The target was a bacterial DUF493 domain-containing protein, or one domain of it: MIVLNGCRQKIEMSYPCSWVYKIIGREQEELRAAVAEVVQARECLVSLANSSSGGKYLCLDVELVVVSTEDREGQYLALKGHPAVVMVL

The starting binder was a nanobody (VHH) of 125 residues: QVQLVESGGGLVQAGGSLRLSCAASGFTFSNYGFAWFRRAPGKEREFVAAISSSGRITYYADSVKGRFTISRDHAKNTVSLQMNSLRPEDTAVYYCAAIDARILFYIDEPYMDYWGQGTRVTVSA

Co-folded model of the target and the binder:
Amino acid sequence: MIVLNGCRQKIEMSYPCSWVYKIIGREQEELRAAVAEVVQARECLVSLANSSSGGKYLCLDVELVVVSTEDREGQYLALKGHPAVVMVL
Amino acid sequence: QVQLVESGGGLVQAGGSLRLSCAASGFTFSNYGFAWFRRAPGKEREFVAAISSSGRITYYADSVKGRFTISRDHAKNTVSLQMNSLRPEDTAVYYCAAIDARILFYIDEPYMDYWGQGTRVTVSA
Repeated sequence: MIVLNGCRQKIEMSYPCSWVYKIIGREQEELRAAVAEVVQARECLVSLANSSSGGKYLCLDVELVVVSTEDREGQYLALKGHPAVVMVL
Repeated sequence: QVQLVESGGGLVQAGGSLRLSCAASGFTFSNYGFAWFRRAPGKEREFVAAISSSGRITYYADSVKGRFTISRDHAKNTVSLQMNSLRPEDTAVYYCAAIDARILFYIDEPYMDYWGQGTRVTVSA
């Protein structure tokens, strides 16, 4: 089942809205620590997503409320920039 | 002393509805995120739904999305799971779980701080 990202109507986005970042990394505890360091006091939900690439990588879904395109993209860049994060989808 | 007490389980026919409730006490309710998990006979416990401490963020397992709705009532210190369009495969013991929302909300089973004892839901064909 292919479900869209966190905001179903993002083509014409009304902020604030819920957004899901899919964070790929190699080591679960390092990846969870990376998310905690980046989002800090920001309310979010973190869950372990399905394993895909034969178990060498894992994915965390990080869902939070974003208030603008700048906010959404800034959060993306902050997550992507952390050394433990291999990729942000 | 922290307690999570589920209620609202029972027997219902396929296509029917049930509303589960989780009464929370013994901690500052507004500091906690909540989740529902379920365990079907012979299977591992699986995630169903989660709600953030403010109630602004919800997350659902694909198998229940569109049919189940999680909510919280800060005045009553309760979390609810409205279950519509029930199917026989929804038959399980449903558990309420809570995690300290003042830190990152890990909603996976091993990270939950507190668990209720469960309430049984049986959906007949």

The site centred on a target strand running from Leu45 to Leu48, entered through a loop bearing Glu43 and Cys44. A helix alongside presented the charged Glu29 and Arg32 and the hydrophobic Val35, Ala36 and Val39, while another strand contributed Asp61, Glu63, Leu64 and Val65. The starting nanobody could not be placed on the target with confidence. Residues are numbered sequentially along each chain, not by an antibody scheme. All structures and binding outcomes here were predicted by computation, and none came from an assay.

The first variant, Ser54Arg in the binder's CDR2, was predicted to be damaging. It replaced a small hydroxyl side chain with a long, positively charged one. Neither version had a reliable binding pose, so contacts could not explain the result, and the starting design remained the running best.

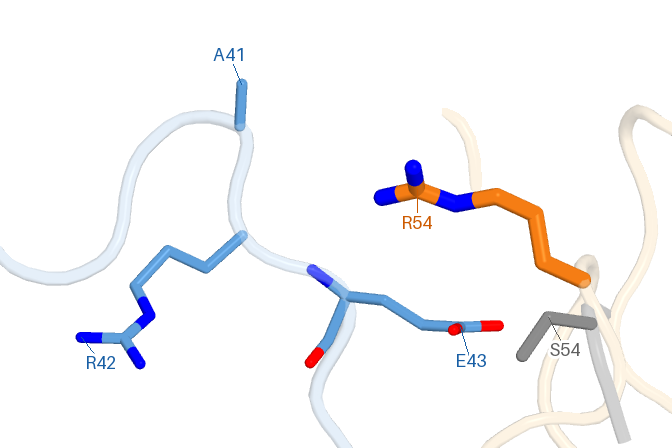
Ser54Arg is shown with the old side chain in gray, the new one in orange, and target residues Ala41, Arg42 and Glu43 in blue. Throughout, dashed lines are the polar contacts of just the one model drawn; only those that persist from model to model count as bonds in the text.

Ser52Arg, the same exchange two positions earlier, was also predicted to be damaging. The nanobody's placement stayed uncertain, leaving no way to tell whether the added bulk, the charge or the missing hydroxyl mattered. Ser52 was retained.

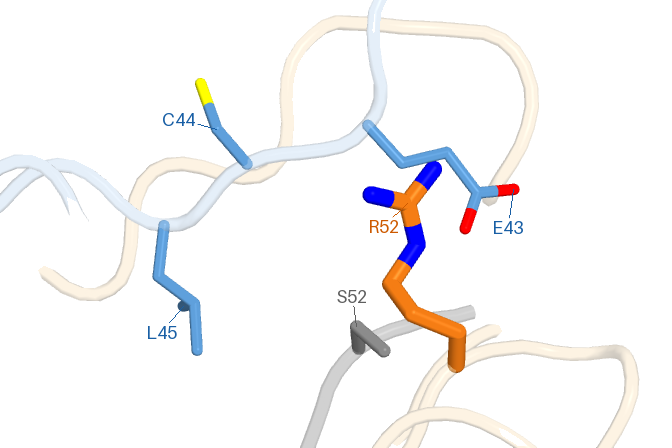
Ser52Arg appears beside target residues Glu43, Cys44 and Leu45.

Ile57Leu in CDR2 was predicted to be advantageous and became the running best. The nanobody now took up a well-defined position, with Leu57 lying against target Glu43, Cys44 and Leu45 and against Glu63, Leu64 and Val65. Leucine is the same size as isoleucine but branches one carbon farther from the backbone, so the benefit probably came from a better match of shape.

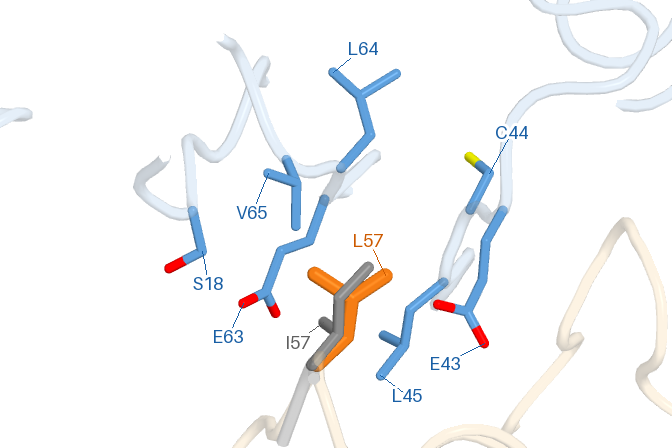
Ile57Leu is shown among target Ser18, Glu43 to Leu45, and Glu63 to Val65.

Arg56Gln was predicted to be tolerated, with essentially no change, and was not carried forward. Both side chains only grazed target Glu43 and Val65. Despite the nearby glutamate, the positive charge at this CDR2 position seemed to contribute little.

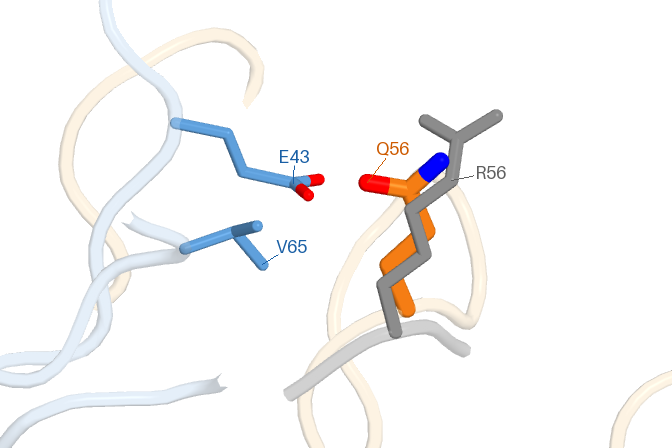
Arg56Gln is drawn with target residues Glu43 and Val65.

The prediction for Leu57Tyr was that it would be severely damaging. Where leucine had nestled between the target segments carrying Leu45 and Leu64, tyrosine left the nanobody without a dependable pose. Its large, rigid ring was probably a poor fit for that space, and Leu57 stayed.

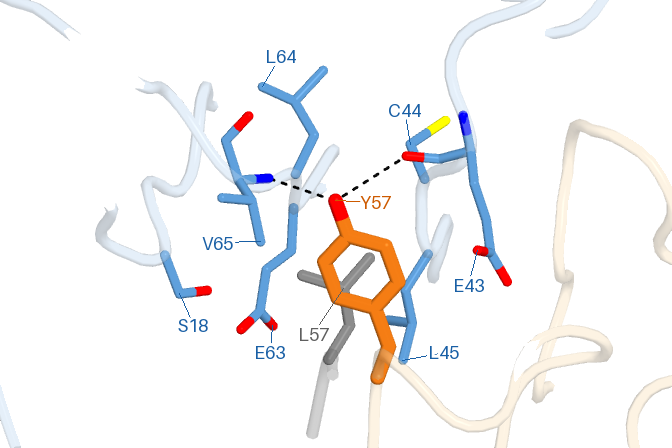
Leu57Tyr appears with target Ser18, Glu43 to Leu45, and Glu63 to Val65.

In CDR3, Ile107Val was predicted to be advantageous and joined Leu57 in the running best. Like isoleucine, valine rested on target Leu45 and Ser47 and hydrogen-bonded to Val46, backbone to backbone. Elsewhere, binder Ser53 lost a hydrogen bond to target Glu43. Valine keeps the beta branching that suits an extended backbone and may have fitted more easily for being smaller, but the contacts did not explain the gain.

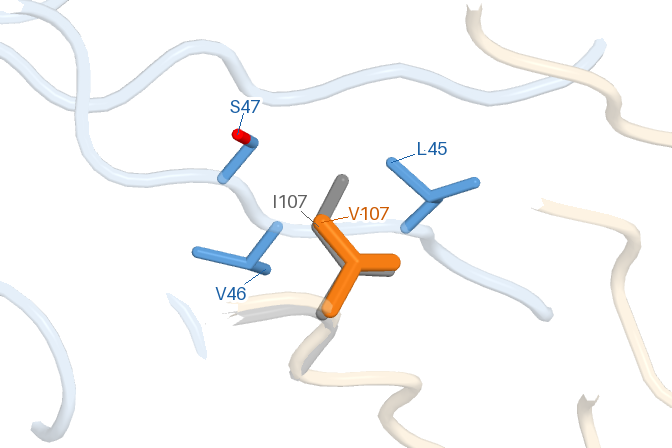
Ile107Val is shown against target residues Leu45, Val46 and Ser47.

Ile99Lys, near the start of CDR3, was predicted to be advantageous and was carried forward as well. Neither residue made lasting contact with the target, but binder Tyr106 gained a hydrogen bond to the backbone of target Arg32. The effect was presumably indirect, perhaps through the way the loop settled once a hydrophobic side chain gave way to a flexible, charged one.

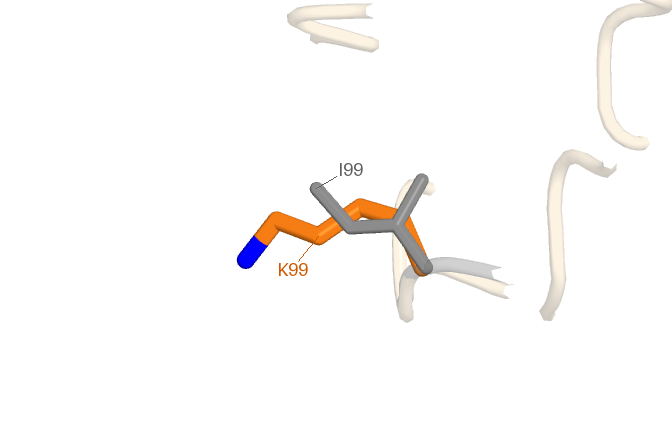
Ile99Lys is shown with no target residue near enough to be drawn.

Tyr59Asn in CDR2 was predicted to be damaging. The tyrosine had lain against target Leu45, Ser47 and Asp61 and hydrogen-bonded to Asp61, whereas asparagine touched only Leu45. Asparagine can also donate hydrogen bonds, but it was apparently too short to reach the aspartate. The running best kept Tyr59.

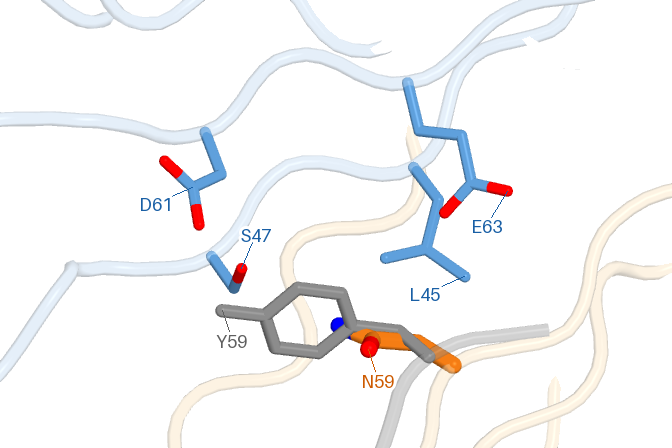
Tyr59Asn appears beside target residues Leu45, Ser47, Asp61 and Glu63.

Ala50Trp, also in CDR2, was predicted to be strongly damaging and was set aside. Alanine had only brushed target Leu45, and tryptophan pressed against it. Binder Ser53 gained a hydrogen bond to target Glu43, while binder Leu57 and Leu104 gained packing with target Val65 and Val35, respectively. However, binder Tyr59 lost its hydrogen bond and packing with target Asp61, and binder Ile103 came away from target Ala41. The bulky indole may have displaced its neighbours at a cost that the new contacts could not repay.

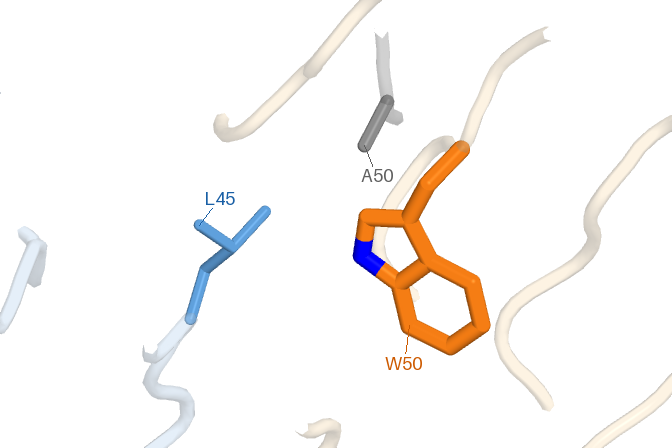
Ala50Trp is drawn next to target residue Leu45.

With Val107Arg, the predicted effect was severely damaging. Valine had sat on target Leu45 and Ser47 while pairing its backbone with Val46, but the arginine variant could not be placed reliably. A long, charged side chain probably could not be accommodated where the backbones ran so close. Val107 remained.

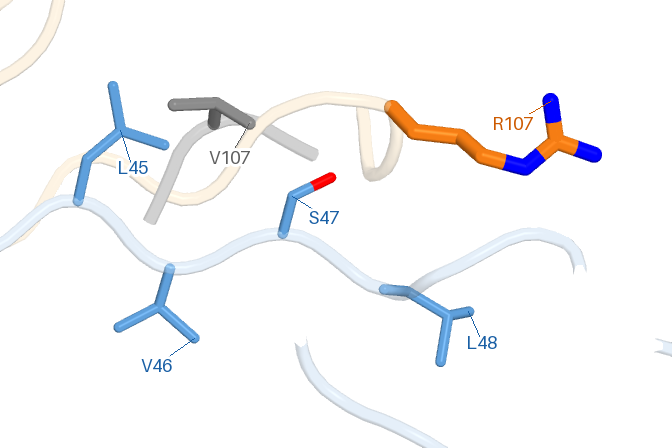
Val107Arg is laid onto the earlier design's pose, beside target residues Leu45 to Leu48.

Tyr111Gly in CDR3 was predicted to be damaging and was not adopted. Tyrosine had hydrogen-bonded to Glu29 and Arg32 on the target helix and leaned against Arg32. Glycine, with no side chain, kept no persistent contact, which suggested that the tyrosine helped hold CDR3 to the helix.

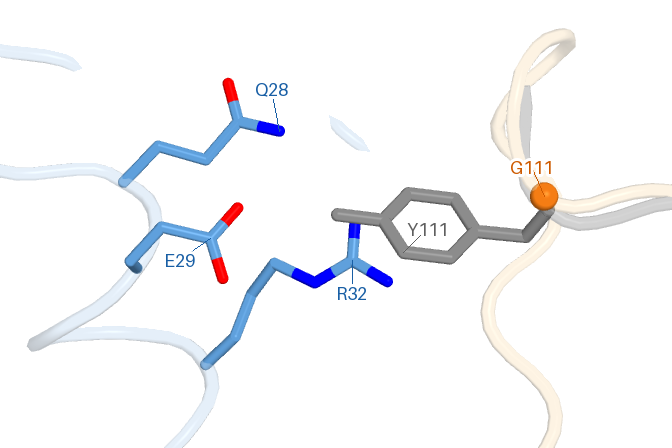
Tyr111Gly is shown with target residues Gln28, Glu29 and Arg32.

Leu57Phe was predicted to be strongly damaging, leaving the running best unchanged. Leucine's packing against target Glu43, Cys44, Leu45, Glu63 and Leu64 gave way to an uncertain pose. Since phenylalanine lacks tyrosine's hydroxyl and fared similarly, the aromatic ring itself was the likely difficulty in both variants.

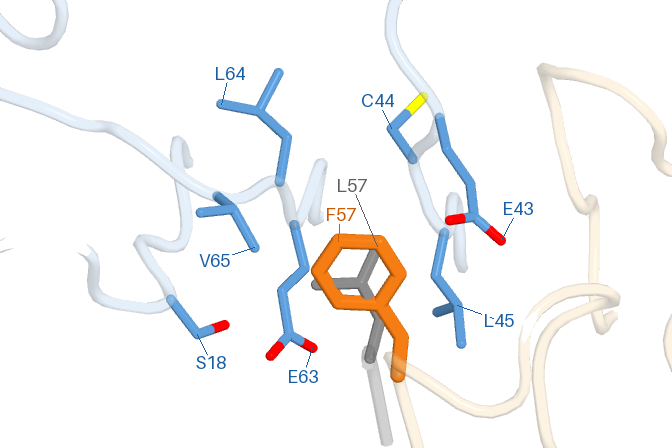
Leu57Phe is drawn among target Ser18, Glu43 to Leu45, and Glu63 to Val65.

Ser53Tyr in CDR2 was predicted to be tolerated, making no appreciable difference. Serine had only skimmed target Glu43 in the running best, and tyrosine lay more fully against it. The position evidently had room for a ring, but the extra contact brought no predicted benefit, and Ser53 was kept.

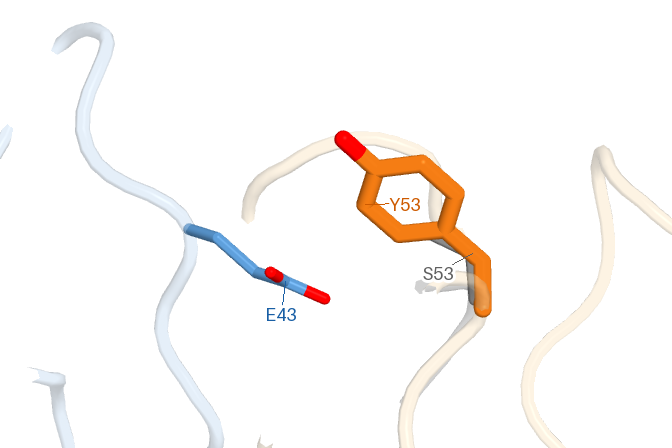
Ser53Tyr appears next to target residue Glu43.

The Leu57Lys substitution was predicted to be severely damaging and was dropped. Although leucine's neighbours included the target's acidic Glu43 and Glu63, a positive charge here left no trustworthy pose. Leucine had also covered Cys44, Leu45 and Leu64, so this spot probably acted as a hydrophobic recess in which a charge was costly to bury.

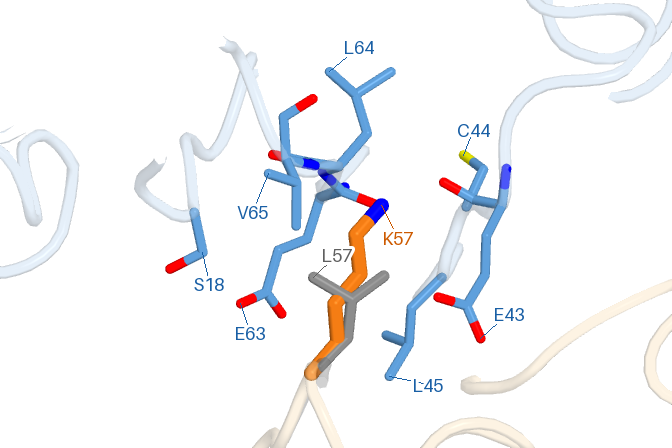
Leu57Lys is overlaid on the earlier design's pose, with target Ser18, Glu43 to Leu45, and Glu63 to Val65.

Tyr106Glu in CDR3 was predicted to be advantageous and entered the running best. Tyrosine had rested on target Arg32 and Val46 and hydrogen-bonded to the Arg32 backbone, whereas glutamate formed a salt bridge with the Arg32 side chain. Binder Leu104 gained packing against target Val35 and Val46, and binder Ser53 regained its hydrogen bond to target Glu43. In exchange, binder Ile103 lost its packing with target Ala41 and its backbone hydrogen bond to Cys44. Charge pairing was the likeliest source of the gain, though the resettled loop may have contributed.

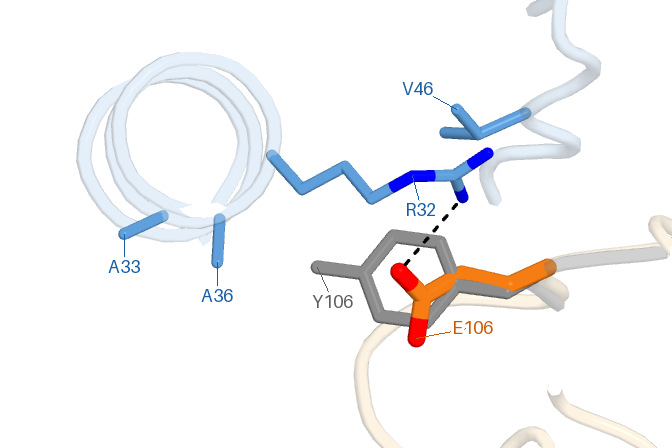
Tyr106Glu is shown with target residues Arg32, Ala33, Ala36 and Val46.

Against that design, Tyr111Leu was predicted to be strongly damaging. Tyrosine had both packed against and hydrogen-bonded to target Glu29 and Arg32, while leucine made only glancing contact with Arg32. Binder Ile103 recovered its contacts with target Ala41 and Cys44, but binder Leu104 drew away from target Val35. A shorter, purely hydrophobic side chain seemed ill suited to this charged part of the helix, and Tyr111 stayed.

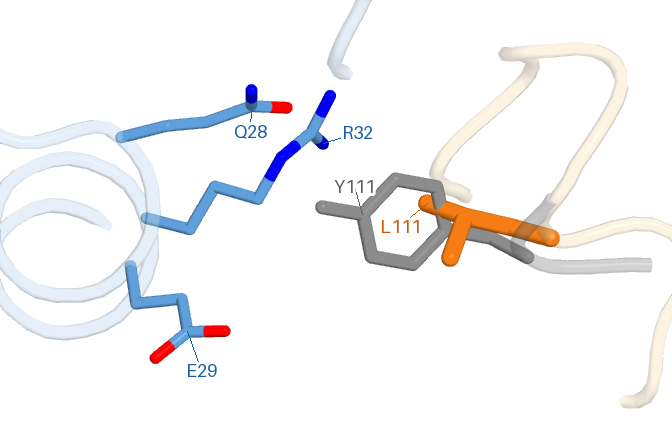
Tyr111Leu appears beside target residues Gln28, Glu29 and Arg32.

Leu104Pro in CDR3 was predicted to be damaging and was not kept. Leucine had reached from target Val35 and Ala36 on the helix across to Cys44 and Val46. Proline retained Ala36 and Cys44 but missed the valines, so it probably left the hydrophobic space between helix and strand underfilled. Its constrained backbone may have added to the cost.

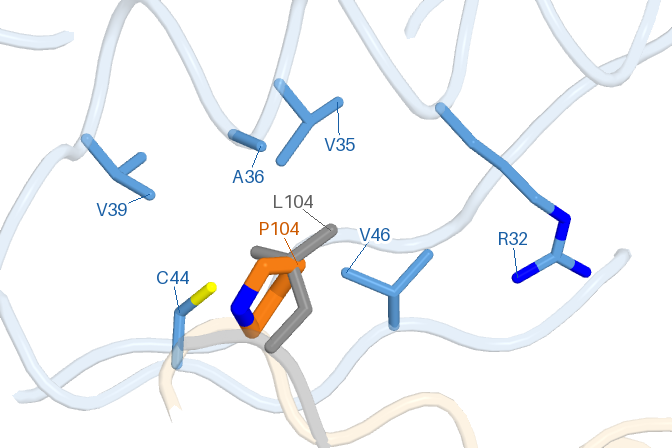
Leu104Pro is drawn with target residues Arg32, Val35, Ala36, Val39, Cys44 and Val46.

For Tyr111Asn, the predicted effect was severely damaging, and the running best stood. Asparagine lost the hydrogen bonds to target Glu29 and Arg32 and scarcely reached Arg32 at all. Binder Ile103 again recovered its contacts with target Ala41 and Cys44, while binder Ser53 lost its bond to target Glu43 and binder Leu104 its contact with target Val35. Taken with glycine and leucine, this suggested that the position needed tyrosine's combination of reach, flat surface and polar tip.

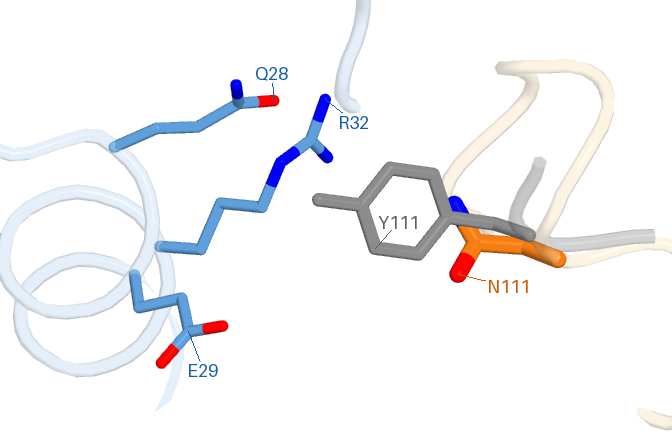
Tyr111Asn is shown near target residues Gln28, Glu29 and Arg32.

Val107Glu was predicted to be strongly damaging and was not carried forward. In place of valine's packing on target Leu45 and Ser47 and its backbone bond to Val46, there was no convincing bound arrangement. Because arginine had fared similarly, the trouble was probably a longer, charged side chain of either sign at a position suited to a compact, nonpolar one.

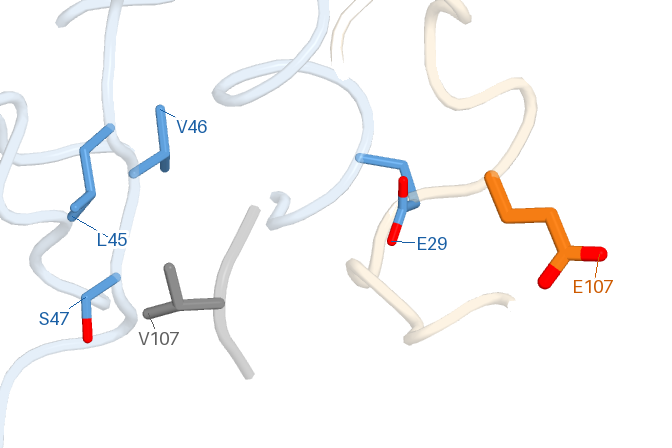
Val107Glu is superimposed on the earlier design's pose, with target residues Glu29, Leu45, Val46 and Ser47.

The best design overall carried Ile57Leu/Ile99Lys/Tyr106Glu/Ile107Val and was predicted to be far better than the start, with a confidently modelled interface. Its sequence was: QVQLVESGGGLVQAGGSLRLSCAASGFTFSNYGFAWFRRAPGKEREFVAAISSSGRLTYYADSVKGRFTISRDHAKNTVSLQMNSLRPEDTAVYYCAAKDARILFEVDEPYMDYWGQGTRVTVSA

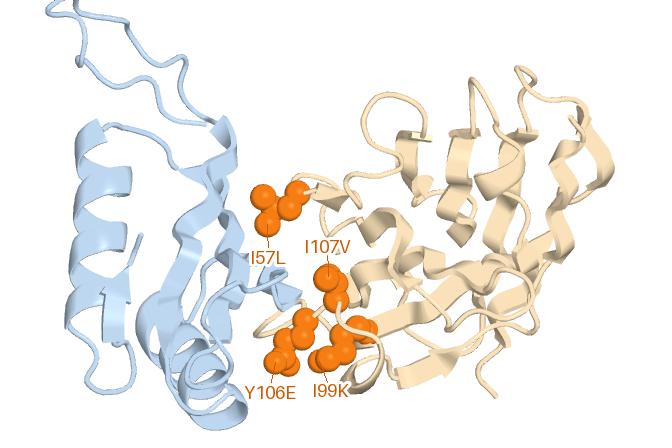
The whole final complex is shown with the target in pale blue, the binder in pale orange, and the side chains that differ from the start as orange spheres.

The predictions favoured a binder that paired its CDR3 backbone with the target's central strand and secured the surfaces on either side. Binder Phe105 made backbone hydrogen bonds to target Cys44 and Val46 and lay on Leu45, and binder Val107 continued the pairing at Val46. Position 107 did best with a small, beta-branched hydrophobic residue, and position 104 with a leucine that reached between strand and helix. On the helix, target Arg32 was met by salt bridges from binder Glu106 and Asp108 and by the ring and hydroxyl of Tyr111, which also engaged target Glu29. Asp108 further hydrogen-bonded to the backbone of target Leu48, though neither it nor Phe105 was varied. Lysine was preferred to isoleucine at binder position 99, apparently for indirect reasons.

In CDR2, the predictions favoured leucine at position 57 over every alternative tried, and a tyrosine at 59 long enough to reach target Asp61. Binder Ser52, Ser53 and Ser54 surrounded target Glu43 with hydrogen bonds, although position 53, like 56, allowed some latitude. The changes to avoid, by these predictions, were aromatic or positively charged side chains at 57, charge of either sign at 107, a bulky ring at 50, proline at 104, and smaller replacements for Tyr59 or Tyr111. Arginine at 52 or 54 was also disfavoured, though it was tried only before the nanobody had a defined pose.